Substitutions in a minibinder against HI_1599

The binder covered a mostly helical surface of HI_1599, an uncharacterized protein from Haemophilus influenzae. Aromatic and aliphatic side chains lay there among arginines, asparagines and a glutamate, with a few strand and loop residues completing the site. All structures and binding effects here were computed, and none of the binders was made or assayed.

Target sequence: MLPKSSLKETQQALANAIRLGNADPLNGYAASRLAVYTRLVRNNAFGFIDRCFVEAPLHIEPEYWKNAKENFVQNGNAHSPYFQDIAGEFLLFCQEKEIFDTNILALMDFENTQLLAEVSLAKVPEKFEWNRHSVMQLSGAAYLKSYDVDFLSSDFKQFDDTPIQAIIWRDSDFRIQQQILSELDYWLLSYLQEQPNSLENVLSALNTMVEDSTSIIPLLEQVWMKWVTSEVIYPEQR

Starting binder, 72 residues: SHREILERNGLTPPTTPEERAEHQLALAYARAQRDGIIEFAKLPIQPKYAEVAAERLEDIEETIAIYEALLA

Predicted complex (target, then binder):
Amino acid sequence: MLPKSSLKETQQALANAIRLGNADPLNGYAASRLAVYTRLVRNNAFGFIDRCFVEAPLHIEPEYWKNAKENFVQNGNAHSPYFQDIAGEFLLFCQEKEIFDTNILALMDFENTQLLAEVSLAKVPEKFEWNRHSVMQLSGAAYLKSYDVDFLSSDFKQFDDTPIQAIIWRDSDFRIQQQILSELDYWLLSYLQEQPNSLENVLSALNTMVEDSTSIIPLLEQVWMKWVTSEVIYPEQR
Amino acid sequence: SHREILERNGLTPPTTPEERAEHQLALAYARAQRDGIIEFAKLPIQPKYAEVAAERLEDIEETIAIYEALLA
Repeated sequence: MLPKSSLKETQQALANAIRLGNADPLNGYAASRLAVYTRLVRNNAFGFIDRCFVEAPLHIEPEYWKNAKENFVQNGNAHSPYFQDIAGEFLLFCQEKEIFDTNILALMDFENTQLLAEVSLAKVPEKFEWNRHSVMQLSGAAYLKSYDVDFLSSDFKQFDDTPIQAIIWRDSDFRIQQQILSELDYWLLSYLQEQPNSLENVLSALNTMVEDSTSIIPLLEQVWMKWVTSEVIYPEQR
Repeated sequence: SHREILERNGLTPPTTPEERAEHQLALAYARAQRDGIIEFAKLPIQPKYAEVAAERLEDIEETIAIYEALLA
């Protein structure tokens, strides 16, 4: 497989050659030959962008969505040969150019994150044994996100001005799941993302953080069991 | 034939070393994308992604054939 840095240089050189050829009438044949490359890049980008972003475009005038994709193809940098990267490159382009408002960009980030979970190479165990001392990790196919806007509660229909925390993950059946997190959910999952740990050790840490943990301990145990059952946390993998 | 491929696409072979080098790079890119789309299609992906992968592979193979003909 061609190294990424070499491919990136190739893509940039071809983009520059197309721009120069379009300015010179004697390079009309060169422009025609390079148009084959341009069509490949365009068709790749449009194909994967439109399969990844299905909800965000419904909030955008179709002409503006099309123009953003055309601008990305014409003015974007070299693309990875890995097709799952195209959607993320487009999202970054839209963020850097501030093409859409921040609510739409947040929904695009969510949809790109669903693709990231889907193509993650992490292996989610189907069945596992554990106990309170088992060192557990956040799934490698799980992603914690914070948004200043809630598009999840309305099933993507509207953007409520309410900050949310969410998790997107792939389970062992290869289903893409998402859920809005409570404060306790987010604390626990962030804790395990930073460092794998056991239920007993997390409870001990919680006891040192609060003056009276007697009411929160059973809540944490319920939350832990929920995320084990959902395959969001499982025994630490090597 | 390579000539038939070029005629169907309205193309003529490159006339300068710089143009040939650019087409060699485009061919290398298209071959890398073929490898990438084949690896992508091995993932347990949703049907919508499998469908676009198949469509893109057809276009990639045609692009490879065109640049092979340009460089023959």

Each mutant was built on the baseline, the best design up to that point, and compared with it. Residues belong to the binder unless assigned to the target.

1. If tested, Q46K was expected to come out slightly behind the baseline. In the loop before helix 3, Q46 had hydrogen-bonded to target E118 through both backbone and side chain. Lysine kept the backbone bond and reached target I176, but lost the side-chain bond and formed no salt bridge despite its complementary charge.

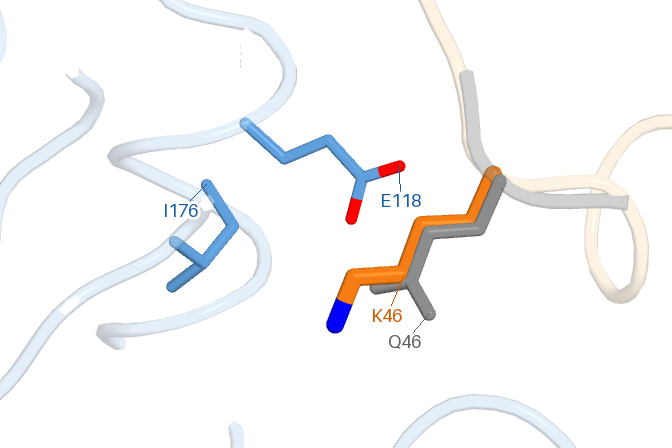
Q46K beside target E118 and I176, with the old side chain gray, the new one orange and target residues blue. Throughout, dashed lines are the polar contacts of just the one model drawn; the text counts only contacts that most of the models share.

2. Looked at R56S, and the predicted call was no real change in binding. On helix 3, arginine had rested against target N43, N44 and F83 and hydrogen-bonded to target N44. Serine gave up the packing but still bonded to that asparagine, suggesting that the long side chain was dispensable. The baseline kept R56.

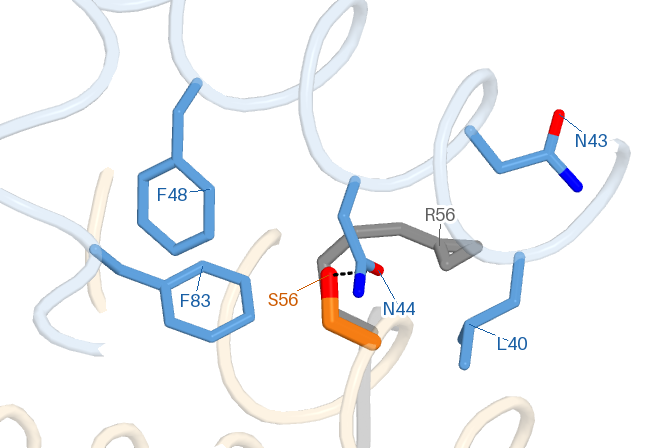
R56S with target N43, N44 and F83.

3. Once Y67W was made, the modelled interaction was severely undermined. Y67, on helix 3, had lain against target V36 and Y37 and hydrogen-bonded to the target backbone at R33 and Y37. The mutant could not be placed reliably, so there were no new contacts to read. The larger indole may simply not have fitted.

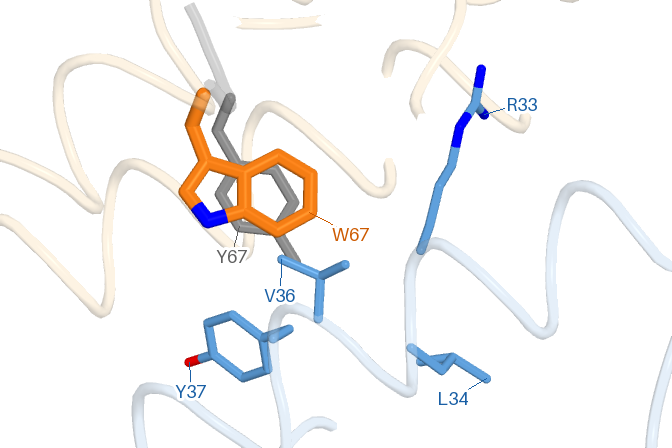
Y67W with target R33, L34, V36 and Y37.

4. Predicted affinity for the Y49F and I66V double mutant went down. Both positions lay on helix 3. Phenylalanine retained tyrosine's contacts with target R51, C52, L115 and E118 but lost target F48, while valine touched target V36 as isoleucine had. Hydrogen bonds from H23 to target R33 and from Q33 to target N44 also disappeared. The missing hydroxyl, the shorter aliphatic chain or both could have been responsible.

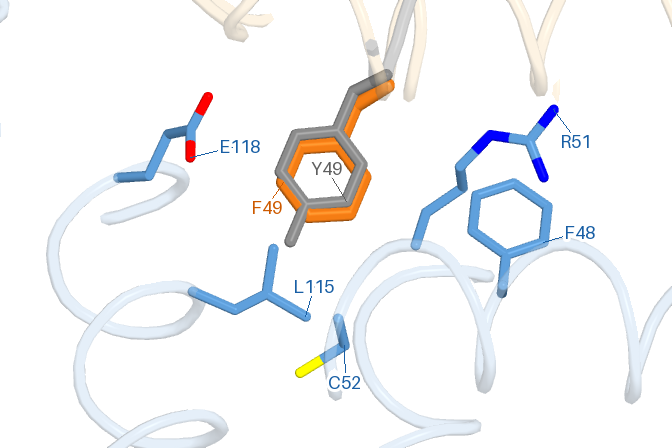
Y49F among target F48, R51, C52, L115 and E118.

5. Put to a test, Y29G was expected to finish ahead of the baseline. This helix 2 tyrosine had hydrogen-bonded to target Q11 and packed against target Q11 and Y37, whereas glycine only grazed the latter. Elsewhere, Y49 gained a hydrogen bond to the backbone of target C52, while H23, Q46 and R56 lost hydrogen bonds. The contacts did not explain the gain, though removing a bulky ring may have let the helix settle more comfortably. Y29G was carried forward.

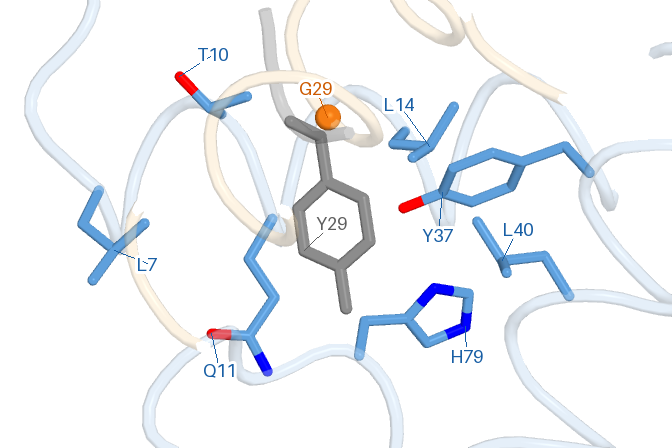
Y29G with target T10, Q11 and Y37.

6. Next came F40L, with a predicted call of essentially unchanged binding. The helix 2 phenylalanine had contacted target F48, F83 and Q84, and leucine kept all but target F83. Nearby, L43 picked up target L121 and P44 picked up target V119. A smaller hydrophobic side chain appeared adequate for this aromatic patch, but F40 stayed.

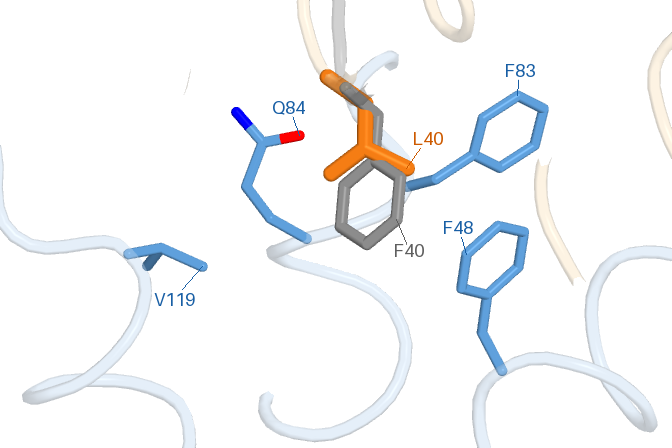
F40L against target F48, F83, Q84 and V119.

7. With L70W in place, the computed interaction was preserved at about the baseline level. Leucine, near the end of helix 3, had leaned on target R33, and tryptophan extended that contact to target V36. The salt bridge from E19 to target R33 was lost, possibly offsetting the added surface. The substitution was not kept.

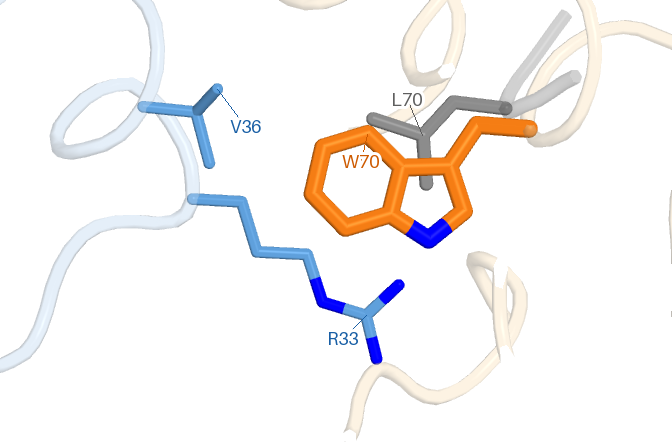
L70W beside target R33 and V36.

8. Predicted affinity for the mutant combining A32R and I60A went up. On helix 2, A32 had only brushed target L7 and P81, and arginine found no consistent partner in this mutant. On helix 3, alanine maintained isoleucine's contact with target L40, which Q33 now touched as well. Less bulk at position 60 may have eased the fit, or arginine may have suited an exposed site, but neither substitution was examined alone. Both entered the baseline.

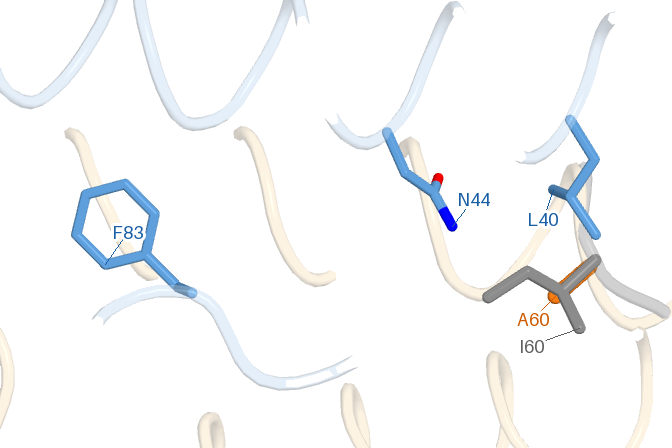
I60A with target L40, N44 and F83.

9. Q33I, if assayed, was predicted to outperform the baseline. The helix 2 glutamine had contacted target L40 and V41 and hydrogen-bonded to target N44. Isoleucine sat against target Y37 and L40, while Y49 gained contact with target F48 and R56 with target F83. A branched nonpolar side chain probably matched these hydrophobic neighbors well enough to outweigh the lost hydrogen bond. Q33I was carried forward.

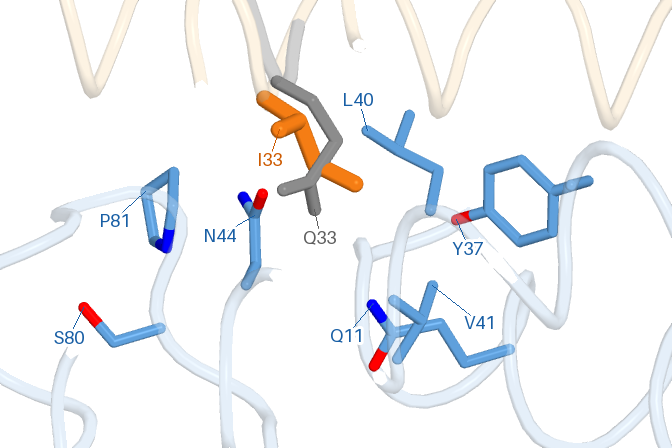
Q33I among target Y37, L40, V41 and N44.

10. Looked at P47I together with Y67F, and the prediction was little effect on binding. Neither proline nor isoleucine at the start of helix 3 engaged the target steadily. Lacking the hydroxyl, F67 lost tyrosine's bonds to the target backbone, but stayed against target R33, V36 and Y37 and added target L34. Those bonds seemed nonessential, although the pairing left room for compensation. Neither substitution was kept.

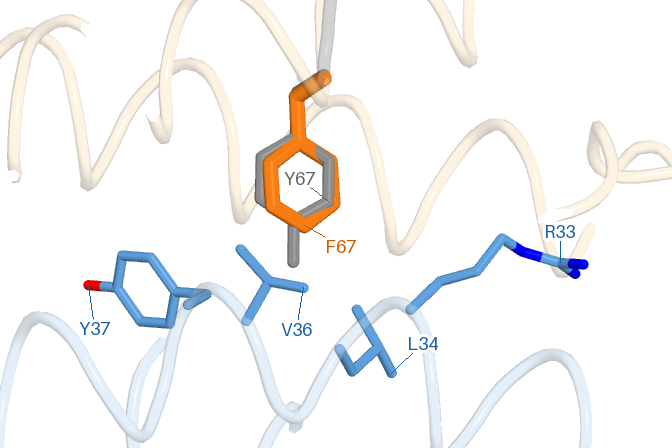
Y67F with target R33, L34, V36 and Y37.

11. Once T12W and A21L were introduced, the predicted interaction weakened. Loop position 12 bonded to target R33 through its backbone both before and after, so the indole added no contact. On helix 2, leucine reached target L2, L7 and T10, where alanine had made no lasting contact. Meanwhile, E19 lost its salt bridge to target R33 and I66 left target V36. The cost could not be assigned to either substitution, and both were dropped.

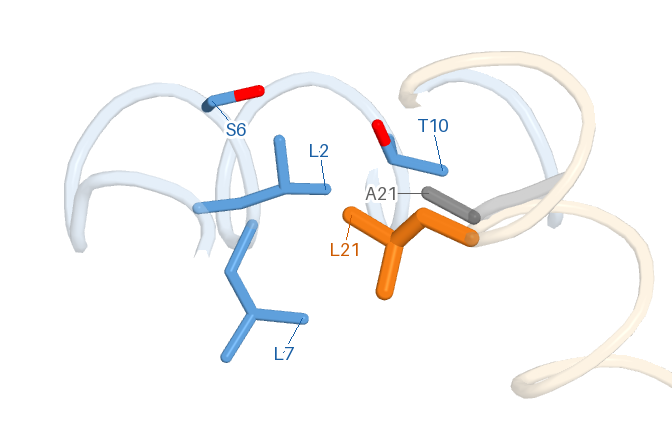
A21L near target L2, S6, L7 and T10.

12. Predicted affinity for the Q46W mutant slipped slightly. Like lysine before it, tryptophan kept the backbone bond and packing with target E118 and added target I176. Elsewhere, I37 lost target F83, and F40 lost target F48 and Q84. Both larger replacements may have disturbed the binder's seating a little more than their extra reach was worth.

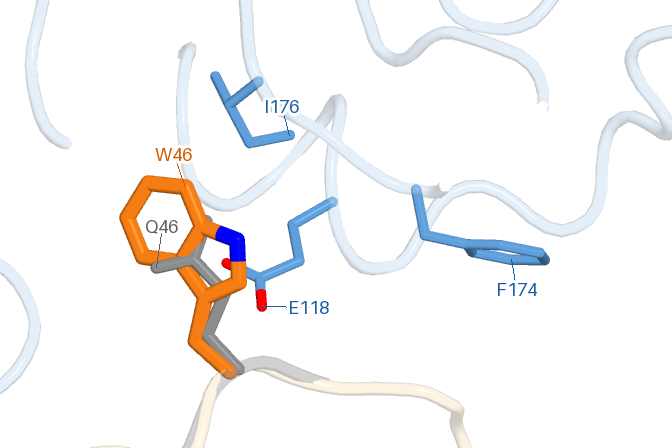
Q46W beside target E118, F174 and I176.

13. In a test, V52T was expected to fall behind the baseline. The helix 3 valine had nestled against target G47 and R51. Threonine, similar in shape but polar, hydrogen-bonded to target R51 and touched target F83, but left target G47. The salt bridge from E55 to target R51 also broke. A hydroxyl was probably a poor exchange for a methyl group in this close-packed spot.

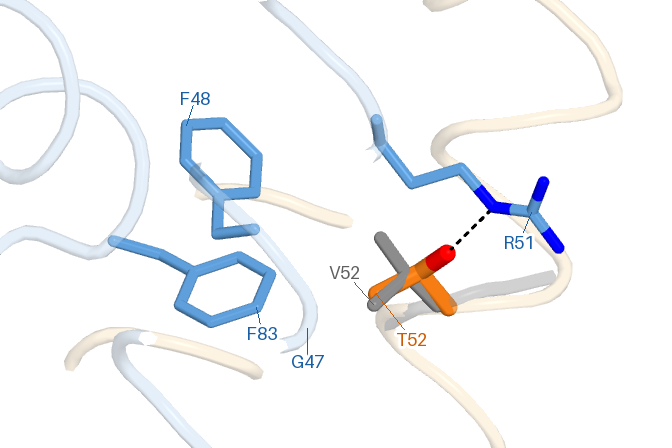
V52T with target G47, F48, R51 and F83.

14. Turned to L43I, for which the predicted call was binding much as before. Either isomer at this loop position rested on target V119, suggesting that hydrophobic contact mattered more than where the side chain branched. The baseline kept leucine.

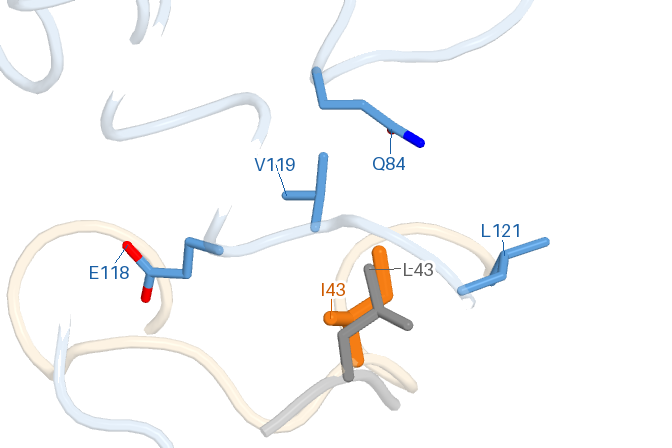
L43I near target V119 and L121.

15. When R56S was made again, now on the updated baseline, the modelled interaction was roughly preserved. Serine exchanged arginine's packing on target N43 and N44 for a hydrogen bond to the latter, and still touched target F83. As in mutant 2, a small polar residue seemed sufficient but offered no advantage, and R56 remained.

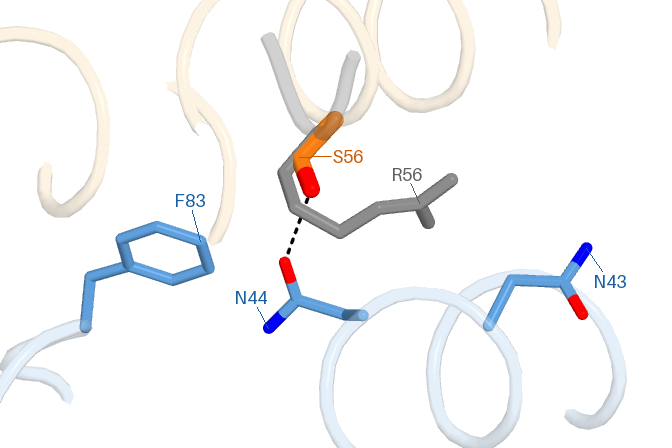
R56S beside target N43, N44 and F83.

16. Predicted affinity for the Y67L mutant stayed about the same. Leucine held none of tyrosine's bonds or packing with target R33, V36 and Y37. New contacts from T15 to target K4 and from E18 to target S6 and L7 may have compensated, though the E19 salt bridge was lost too. Across the position 67 mutants, excess bulk looked more harmful than lost contact, with the caveat that tryptophan was tried on an earlier baseline. Y67 was retained.

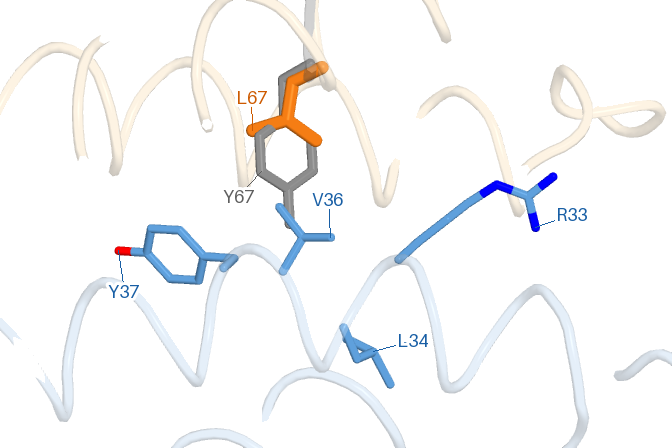
Y67L with target R33, L34, V36 and Y37.

The best design overall was mutant 9, carrying Y29G, A32R, Q33I and I60A. It was predicted to bind far better than the starting binder, and its interface was modelled with confidence. In the final model, R32 hydrogen-bonded to target T10, a contact that had not been steady when the arginine was introduced.

Final binder: SHREILERNGLTPPTTPEERAEHQLALAGARRIRDGIIEFAKLPIQPKYAEVAAERLEDAEETIAIYEALLA

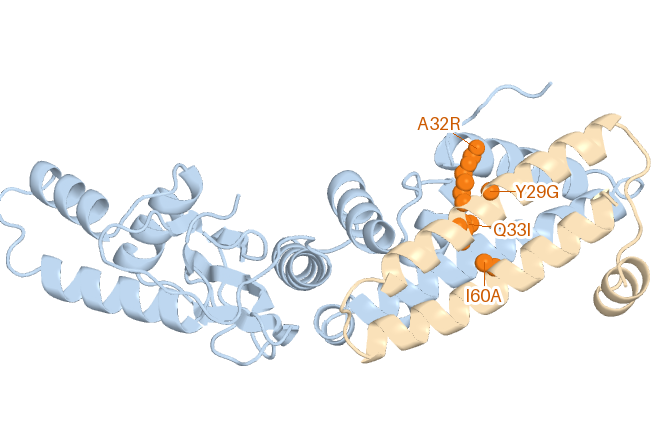
The whole final complex, with the target pale blue, the binder pale orange and side chains that differ from the start as orange spheres.

For this target, the predictions favored a hydrophobic core of contacts without excess bulk. I33 met target Y37 and L40, I37 and F40 covered the patch around target F48 and F83, and L43 met target V119. Leucine served about equally at position 40, as did isoleucine at 43. Glycine was preferred to tyrosine at 29, and alanine at 60 was favored in combination with arginine at 32. Around target R51 and E118, the preferred arrangement had a nonpolar V52, a salt bridge from E55, the ring of Y49 and glutamine at 46. Target R33 was held by the loop backbone at positions 12 and 13 and by the acidic E19.

Positions 56 and 70 tolerated the changes tried, and position 67 accepted phenylalanine or leucine. The predictions argued against tryptophan at 67 most strongly, against threonine at 52 and the pairs Y49F with I66V and T12W with A21L plainly, and against lysine or tryptophan at 46 mildly.